# Redesigning a minibinder against a VapC family toxin

The target is a type II toxin-antitoxin system VapC family toxin from Fodinibius.

Target sequence: MSNYVIDASVALKWFIWEEGTEEAHQLLDQLNFFWVPDLFLTEIDAILTKKVRRGELEVSDAFQKRKVFRQLPYKIIPFEEISEFAFHLSTAFPVTFFDATYLAVAVDYEAIFYTADKRLVKGMVDSPFEENIGGLNY

Starting binder sequence: PLKPDDLTDDELEFNKMFYDLVPLIYKDSPLDKETLEKYVEILEKFPERYDGILEILLEHYEKNN

Predicted starting complex, target first:
């Protein structure tokens, strides 16, 4: 059974329809828990508030979904445990620092950083960490 | 580091309950009383999570039932 790090873009698809929502729900059947850097919570709030500002989500609905995100069975890895490794990853490979924090957690915990960002996945092909990142297929 | 095999049977049941709830919340689907009562019994095993998740369950139940 694979061990996962789930980014905010995949988790968002669980509660708000986007392309890939069906595939994201199928992932739920395989999860026991997942790892995240503490950035995950920041990103969820950023996405929800942006959708409200754009009129894509009602404020009350955003608050409700936020409560659910806060109760998902994940384990937070403190930034200070992975920050130096994430810095090295982001300077050596074509990954942003934010994405590098997820990848650093995945490498340290022998997990797969599961993301909806197809360009990121492709950018890590043939790297030493190719097995630590995977894409949502849709 | 914590691995999936380190979870107790109660923790596995709790996580499964929550993941089953996700699609119901997504679809605004009704939650029948029998299922709600089952979920509350699972939550009683997790007192630190009880109040937060019970609030989610009751809000969903009242909204969609």
């Amino acid at each position: 059974m694979s061990n996962y790090v789930i980014d905010a873009s995949v988790a968002l698809k669980w509660f708000i329809w986007e392309e890939g929502t069906e595939e994201a729900h199928q992932l739920l059947d395989q999860l026991n828990f997942f790892w995240v850097p503490d950035l995950f919570l920041t990103e969820i709030d950023a996405i929800l508030t942006k959708k409200v500002r754009r009129g894509e989500l009602e404020v009350s609905d955003a608050f409700q979904k936020r409560k659910v995100f806060r109760q998902l069975p994940y384990k937070i890895i403190p930034f200070e445990e992975i920050s130096e490794f994430a810095f090295h990853l982001s300077t050596a490979f074509p990954v942003t620092f934010f994405d590098a924090t997820y990848l650093a957690v995945a490498v340290d915990y022998e997990a797969i950083f599961y993301t909806a960002d197809k360009r990121l996945v492709k950018g890590m092909v043939d790297s030493p960490f190719e097995e630590n990142i995977g894409g949502l297929n849709y | 580091p914590l691995k999936p095999d380190d979870l107790t049977d109660d923790e596995l049941e709790f996580n499964k309950m929550f993941y089953d709830l996700v699609p119901l919340i997504y679809k605004d689907s009704p939650l029948d009383k029998e299922t709600l009562e089952k979920y509350v019994e699972i939550l009683e095993k997790f007192p630190e999570r009880y109040d937060g998740i019970l609030e989610i369950l009751l809000e969903h139940y009242e909204k969609n039932n």

Every structure here is computed, and every outcome is inferred from those models without any measurement.

## Helix 3 beside the target's K67 and Q71

Step 1 makes the replacement G52K in binder helix 3, which is predicted to destabilize the complex relative to the parent sequence, the best design so far. G52 only grazes the target's Q71. Lysine adds a long, charged side chain, but the variant has no reliable modelled position on the target, so the cause is unclear. G52 stays.

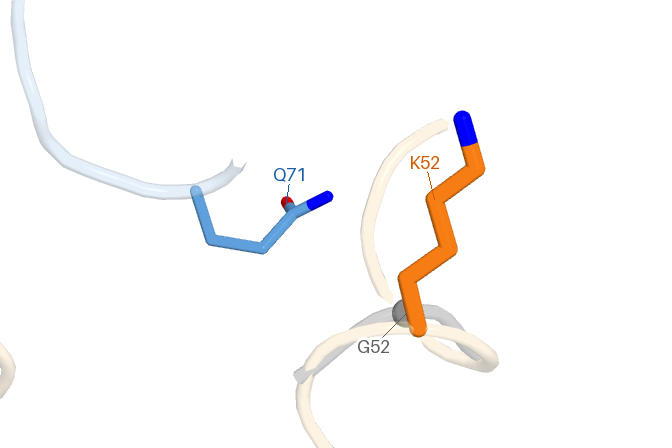
G52K beside target Q71, with the old side chain in gray, the new one in orange and target residues in blue. Each close-up shows one of several predicted models, with close polar atoms joined by dashes; the text goes by what most predictions agree on, which may be fewer bonds.

In step 2, E59R is predicted to destabilize the complex and is dropped. The binder's E59 forms a salt bridge with the target's K67, whereas the arginine variant cannot be placed with confidence. Reversing the charge plausibly turns an attraction into a repulsion.

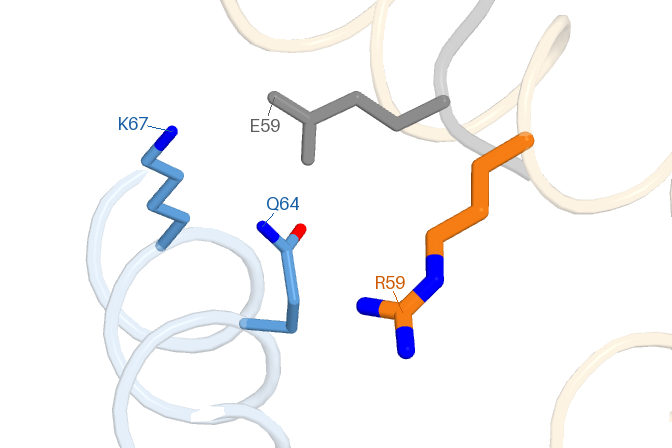
E59R with target Q64 and K67.

## The C-terminal end of helix 1

Step 3 tries I25M, and the prediction is a less stable complex. The binder's I25 rests against the target's F15 and V68, while methionine yields no dependable binding geometry. A compact, branched side chain may suit this hydrophobic spot better than a flexible one, and isoleucine is retained.

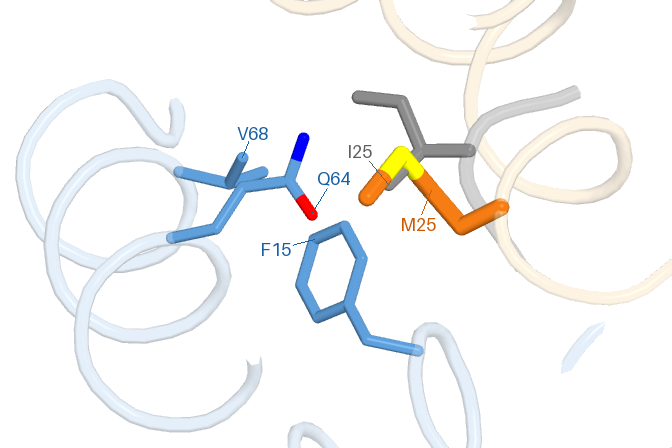
I25M with target F15, Q64 and V68.

P23K, in step 4, is predicted to stabilize the complex. Proline makes no lasting target contact, but lysine lies along the target's L28 and forms a salt bridge with its D29. Removing proline also restores a backbone hydrogen-bond donor to helix 1, so both charge pairing and helix geometry may help. Nearby, the binder's Y19 takes over from its N15 in hydrogen bonding to the target's N32 backbone, while binder V22 and I25 lose some packing. K23 enters the parent sequence.

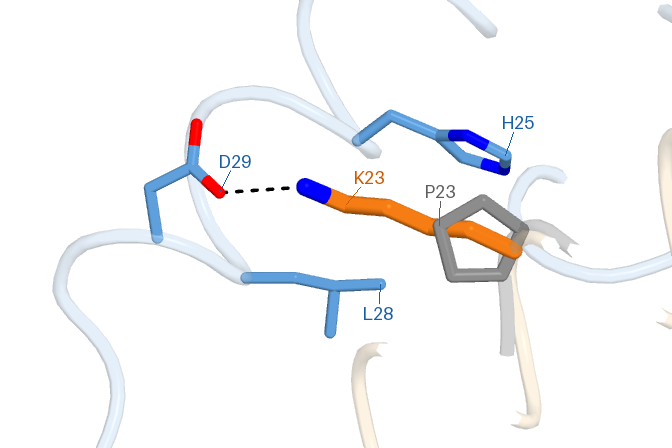
P23K with target H25, L28 and D29.

Step 5 combines K23L and Y26S, a pair predicted to destabilize the complex. Leucine touches the target's H25 but gives up its L28 and the D29 salt bridge. The binder's Y26 spans the target's F15, I16, W17, T21 and H25, of which the small serine reaches only F15. Either loss could explain the result, and neither replacement is kept.

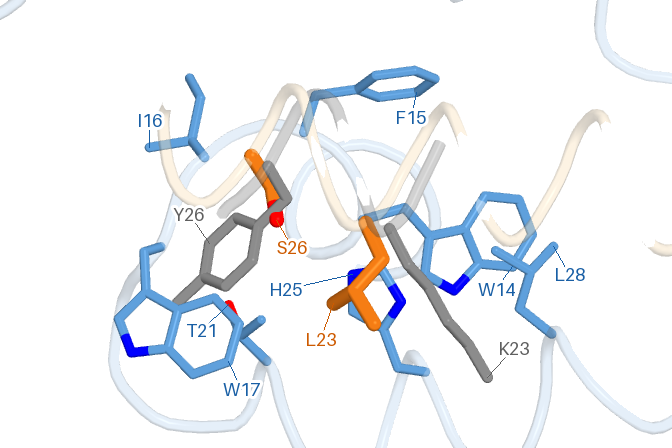
Y26S and K23L with target W14, F15, I16, W17, T21, H25 and L28.

## The target's Q71 and the binder's N-terminal region

With I53V in step 6, the complex is predicted to become more stable. Both side chains sit against the target's Q71 from helix 3, valine being one carbon smaller. Elsewhere, the binder's Y26 slips away from the target's I16. These contacts do not explain the gain, but V53 is carried forward.

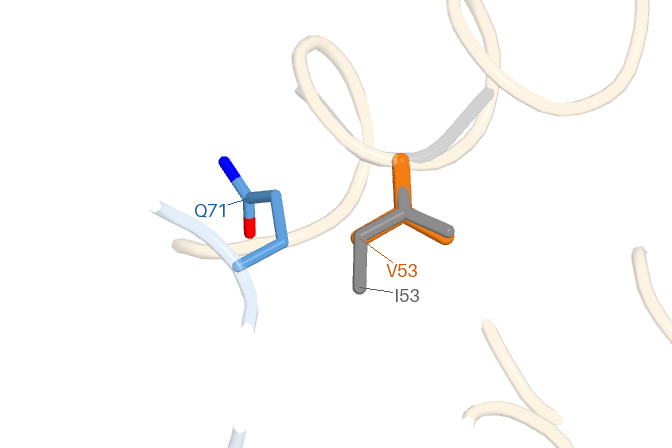
I53V with target Q71.

Step 7 introduces L2M, L12I, N15F and G52K, which together are predicted to stabilize the complex. In the N-terminal loop, L2 lies against the target's W35 and K75, while methionine only brushes W35. In helix 1, position 12 moves from the target's N32 to its L31. Position 15, which touches only the target's P73 as asparagine, covers L31, F33 and P73 as phenylalanine. K52 leans on the target's Q71, and the binder's F14 and F18 also gain contact with target P73.

Broader hydrophobic packing is a plausible explanation, although no single replacement can take the credit. All four join the parent sequence, including the G52K that fares poorly alone in step 1. Its effect may depend on its surroundings, or the others may outweigh its cost.

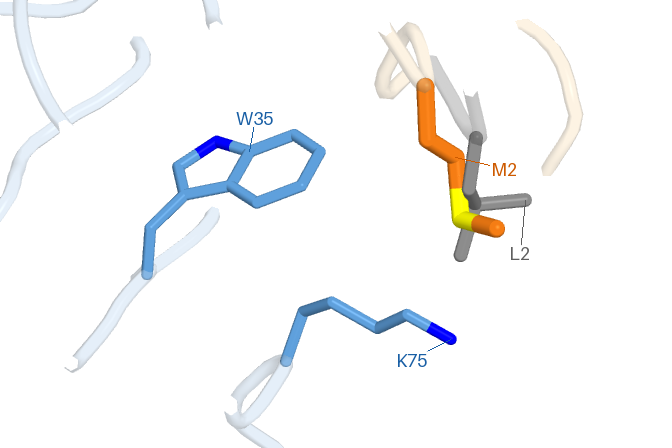
L2M with target W35 and K75.

For R49K in step 8, predicted stability is essentially unchanged. The binder's R49, in helix 3, donates a hydrogen bond to the backbone of the target's Q71, while lysine finds no persistent partner. That bond thus appears dispensable, at least when a long, positive side chain remains. The parent sequence keeps R49.

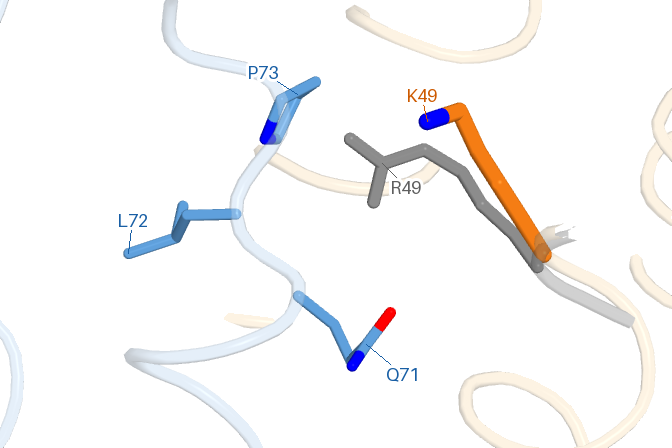
R49K with target Q71, L72 and P73.

Step 9 pairs P1G with R49V and is predicted to destabilize the complex greatly. Proline skims the target's Y109, and glycine skims both its W35 and Y109. Valine loses the hydrogen bond to the target's Q71 and hardly reaches that residue. Since lysine loses the same bond at no evident cost, other explanations are likelier: the missing charge, valine's modest helix propensity or a looser N-terminus. Both replacements are discarded.

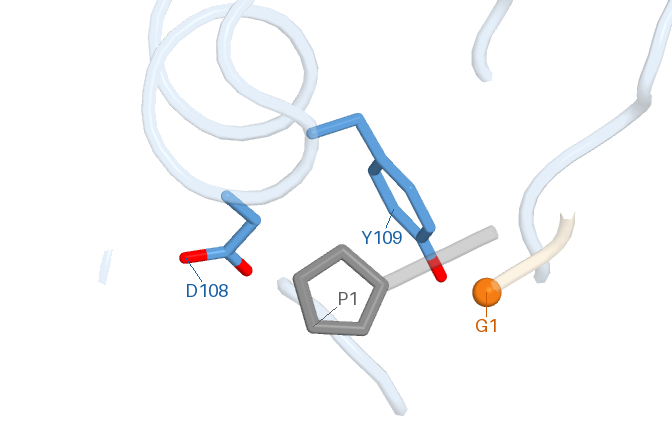
P1G with target D108 and Y109.

## Across the helical face and its edges

Step 10 brings together K23E, Y26H, K52E and I56A, and a sharp loss of stability is predicted. In the parent sequence, K23 pairs with the target's D29, Y26 covers the patch around its W14 and W17, K52 meets its Q71, and I56 lies across its K67, V68 and Q71. The variant has no trustworthy docked arrangement. Two charge reversals and two smaller side chains could each contribute, and the set is rejected.

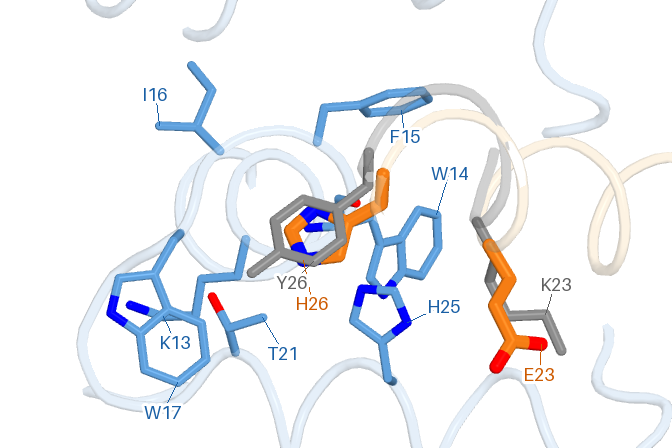
Y26H and K23E with target K13, W14, F15, I16, W17, T21 and H25.

K16E, the sole replacement in step 11, is predicted to destabilize the complex strongly. Neither residue at this helix 1 position holds a steady target contact. Further along, however, the binder's V22 and Y26 lose the target's W14 and binder I25 loses target V68, although binder K23 gains a hydrogen bond to the target's L28 backbone. The reversed charge may act indirectly, shifting the helix or disfavoring approach to a target that is acidic overall. K16 remains.

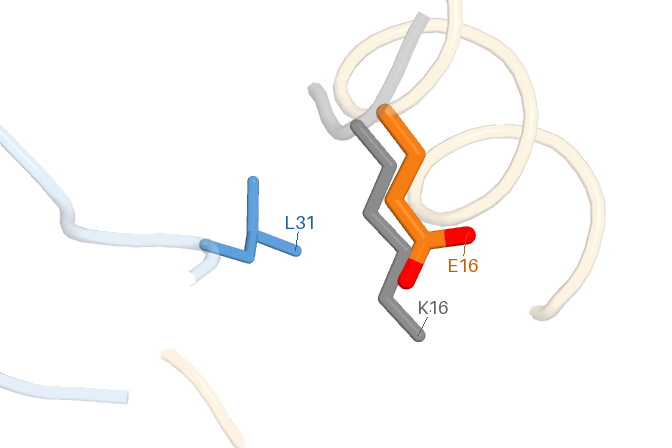
K16E with target L31.

In step 12, the binder replacement F15Y is predicted to leave stability about the same. Tyrosine covers the target's L31, F33 and P73 just as phenylalanine does. The site seems to accept either ring without rewarding the hydroxyl, so the parent sequence is unchanged.

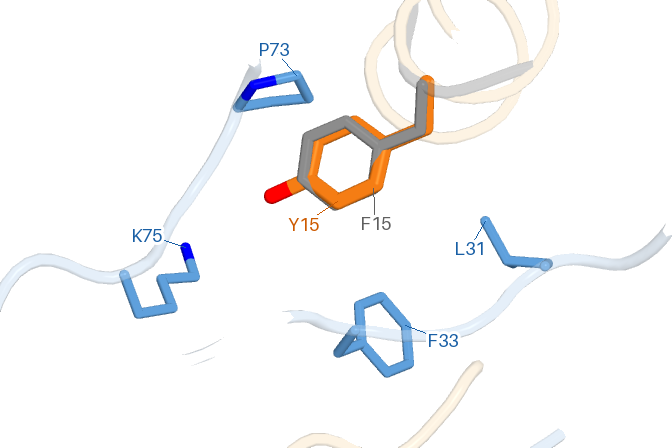
Binder F15Y with target L31, F33, P73 and K75.

Step 13 applies M2Q and K63N, which are predicted to destabilize the complex. Methionine and glutamine both make only glancing contact with the target's W35. K63, in helix 3, lightly touches the target's D61 and Q64, whereas asparagine has no regular partner. Losing a positive charge near D61 may matter, but such faint contacts give no firm explanation. Neither replacement is adopted.

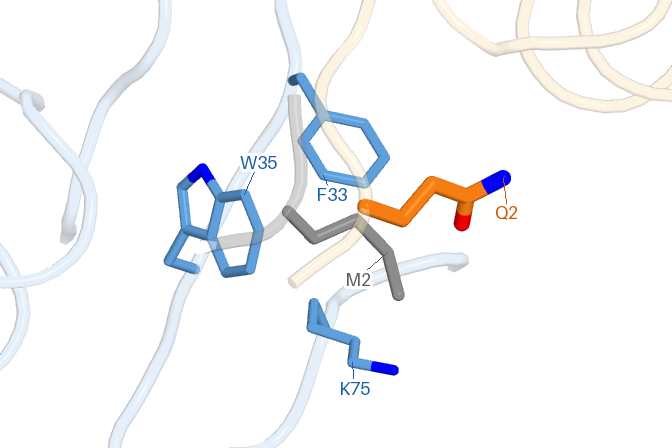
M2Q with target F33, W35 and K75.

D5S and F18M, in step 14, are predicted to stabilize the complex. Position 5, in the N-terminal loop, has no sustained target contact before or after. In helix 1, methionine keeps phenylalanine's contacts with the target's Q71, L72 and P73 but releases its V68. The binder's V22 now reaches target L72, while binder K23 and I25 lose packing with target L28 and V68, respectively. Flexible methionine may let the helix settle differently, though removing the aspartate's charge could also help. Both become part of the parent sequence.

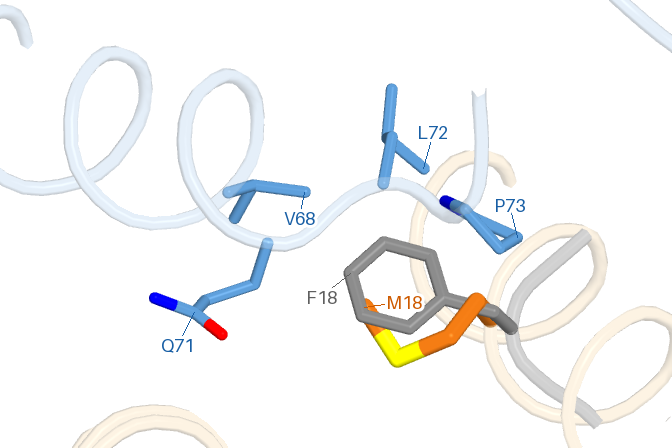
F18M with target V68, Q71, L72 and P73.

Step 15 tests M18G, V22A, E55D and E59R, with a much less stable complex predicted. The binder's M18 covers the target's Q71, L72 and P73, and its V22 nestles among target W14, F15, L28 and L72. Binder E55 and E59 both form salt bridges with target K67. No convincing placement emerges for the variant, which probably suffers from a hollowed-out hydrophobic face as well as the charge reversal seen in step 2. None of the four is kept.

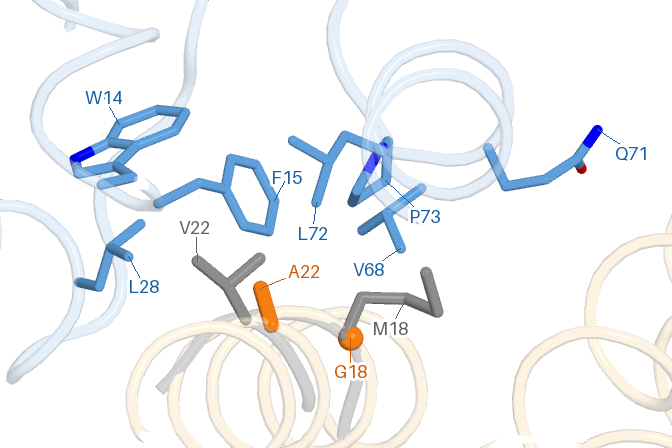
V22A and M18G, laid onto the parent sequence's pose, with target W14, F15, L28, V68, Q71, L72 and P73.

## Binder loops and the tyrosines of helix 1

Step 16, D32S, is predicted to have little or no effect on stability. This binder loop position makes no consistent target contact as either aspartate or serine, which fits the neutral result. D32 is left in place.

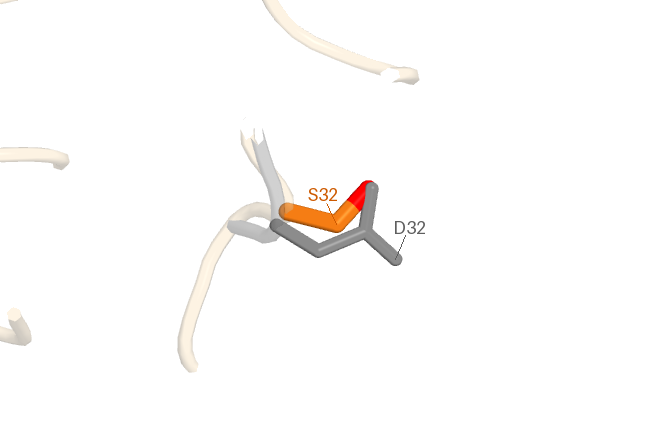
D32S, with no target residue near enough to be drawn.

In step 17, P1L, Y26F, R49E and K63R are predicted to destabilize the complex severely. Position 1 shifts from the target's E110 to its Y109, and the binder's M2 loses its hold on target M1 and N3. F26 covers much the same patch as tyrosine, exchanging the target's W14 for its I16. E49 lacks the hydrogen bond to the target's Q71, and R63 trades a salt bridge with target D61 for a hydrogen bond to Q64. As in step 9, positions 1 and 49 change together, so their effects remain entangled. The parent sequence stands.

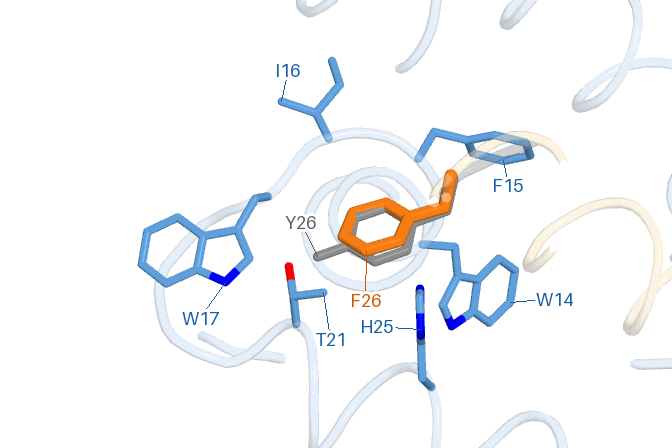
Y26F with target W14, F15, I16, W17, T21 and H25.

Step 18 makes Y19F, K23Y, E55D and E59Y, for a large predicted drop in stability. F19 still packs among the target's L28, F34 and P73 and adds its L31 and N32, but loses the hydrogen bond to the N32 backbone. Y23 touches the target's H25 in place of pairing with its D29. D55 preserves a salt bridge to target K67, while Y59 gives up its own and rests on target Q64. The new packing apparently cannot make up for the lost polar interactions, and the set is dropped.

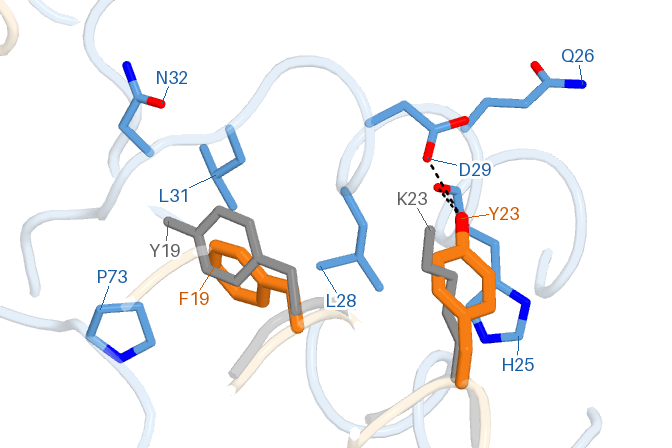
Y19F and K23Y with target H25, Q26, L28, D29, L31, N32 and P73.

## What the target wants from a binder

The best design is the parent sequence from step 14, carrying L2M, D5S, L12I, N15F, F18M, P23K, G52K and I53V. It is predicted to form a far more stable complex than the starting binder, and its interface is modelled with confidence.

Final binder sequence: PMKPSDLTDDEIEFFKMMYDLVKLIYKDSPLDKETLEKYVEILEKFPERYDKVLEILLEHYEKNN

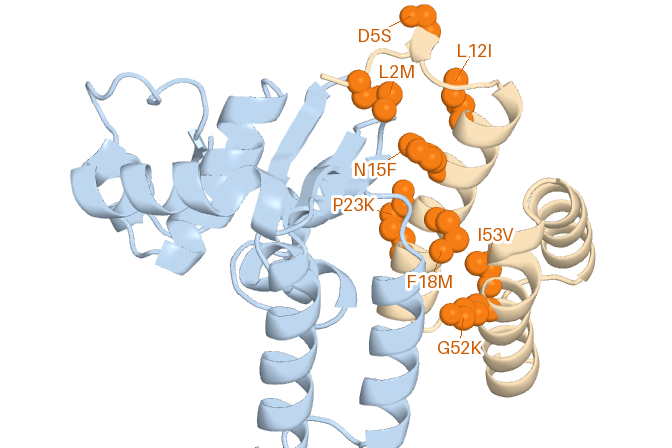
The final complex, with the target in pale blue, the binder in pale orange and side chains that differ from the start as orange spheres.

The predictions favor a continuous hydrophobic face on binder helix 1. I12 and either phenylalanine or tyrosine at position 15 cover the target's L31, with the ring extending to its F33 and P73. Binder M18 and V22 meet around target L72, branched I25 rests on target F15, and the large ring of Y26 spans the patch around target W14 and W17. Binder Y19 adds both packing and a hydrogen bond to the target's N32 backbone. On helix 3, V53 and I56 provide compact packing against target Q71.

Around this face, the models favor complementary charges: binder K23 for target D29, binder E55 and E59 for target K67, and more tentatively binder K63 for target D61. They also support keeping lysine at binder position 16 and arginine or lysine at 49, even where no direct contact is apparent.

The clearest things to avoid are an acidic residue at binder position 16, arginine at 59 and methionine at 25, each predicted to destabilize the complex on its own. Shrinking positions 18, 22, 26 or 56 to small side chains, giving up K23, or altering P1 and R49 together is also disfavored, although that evidence comes only from combined replacements.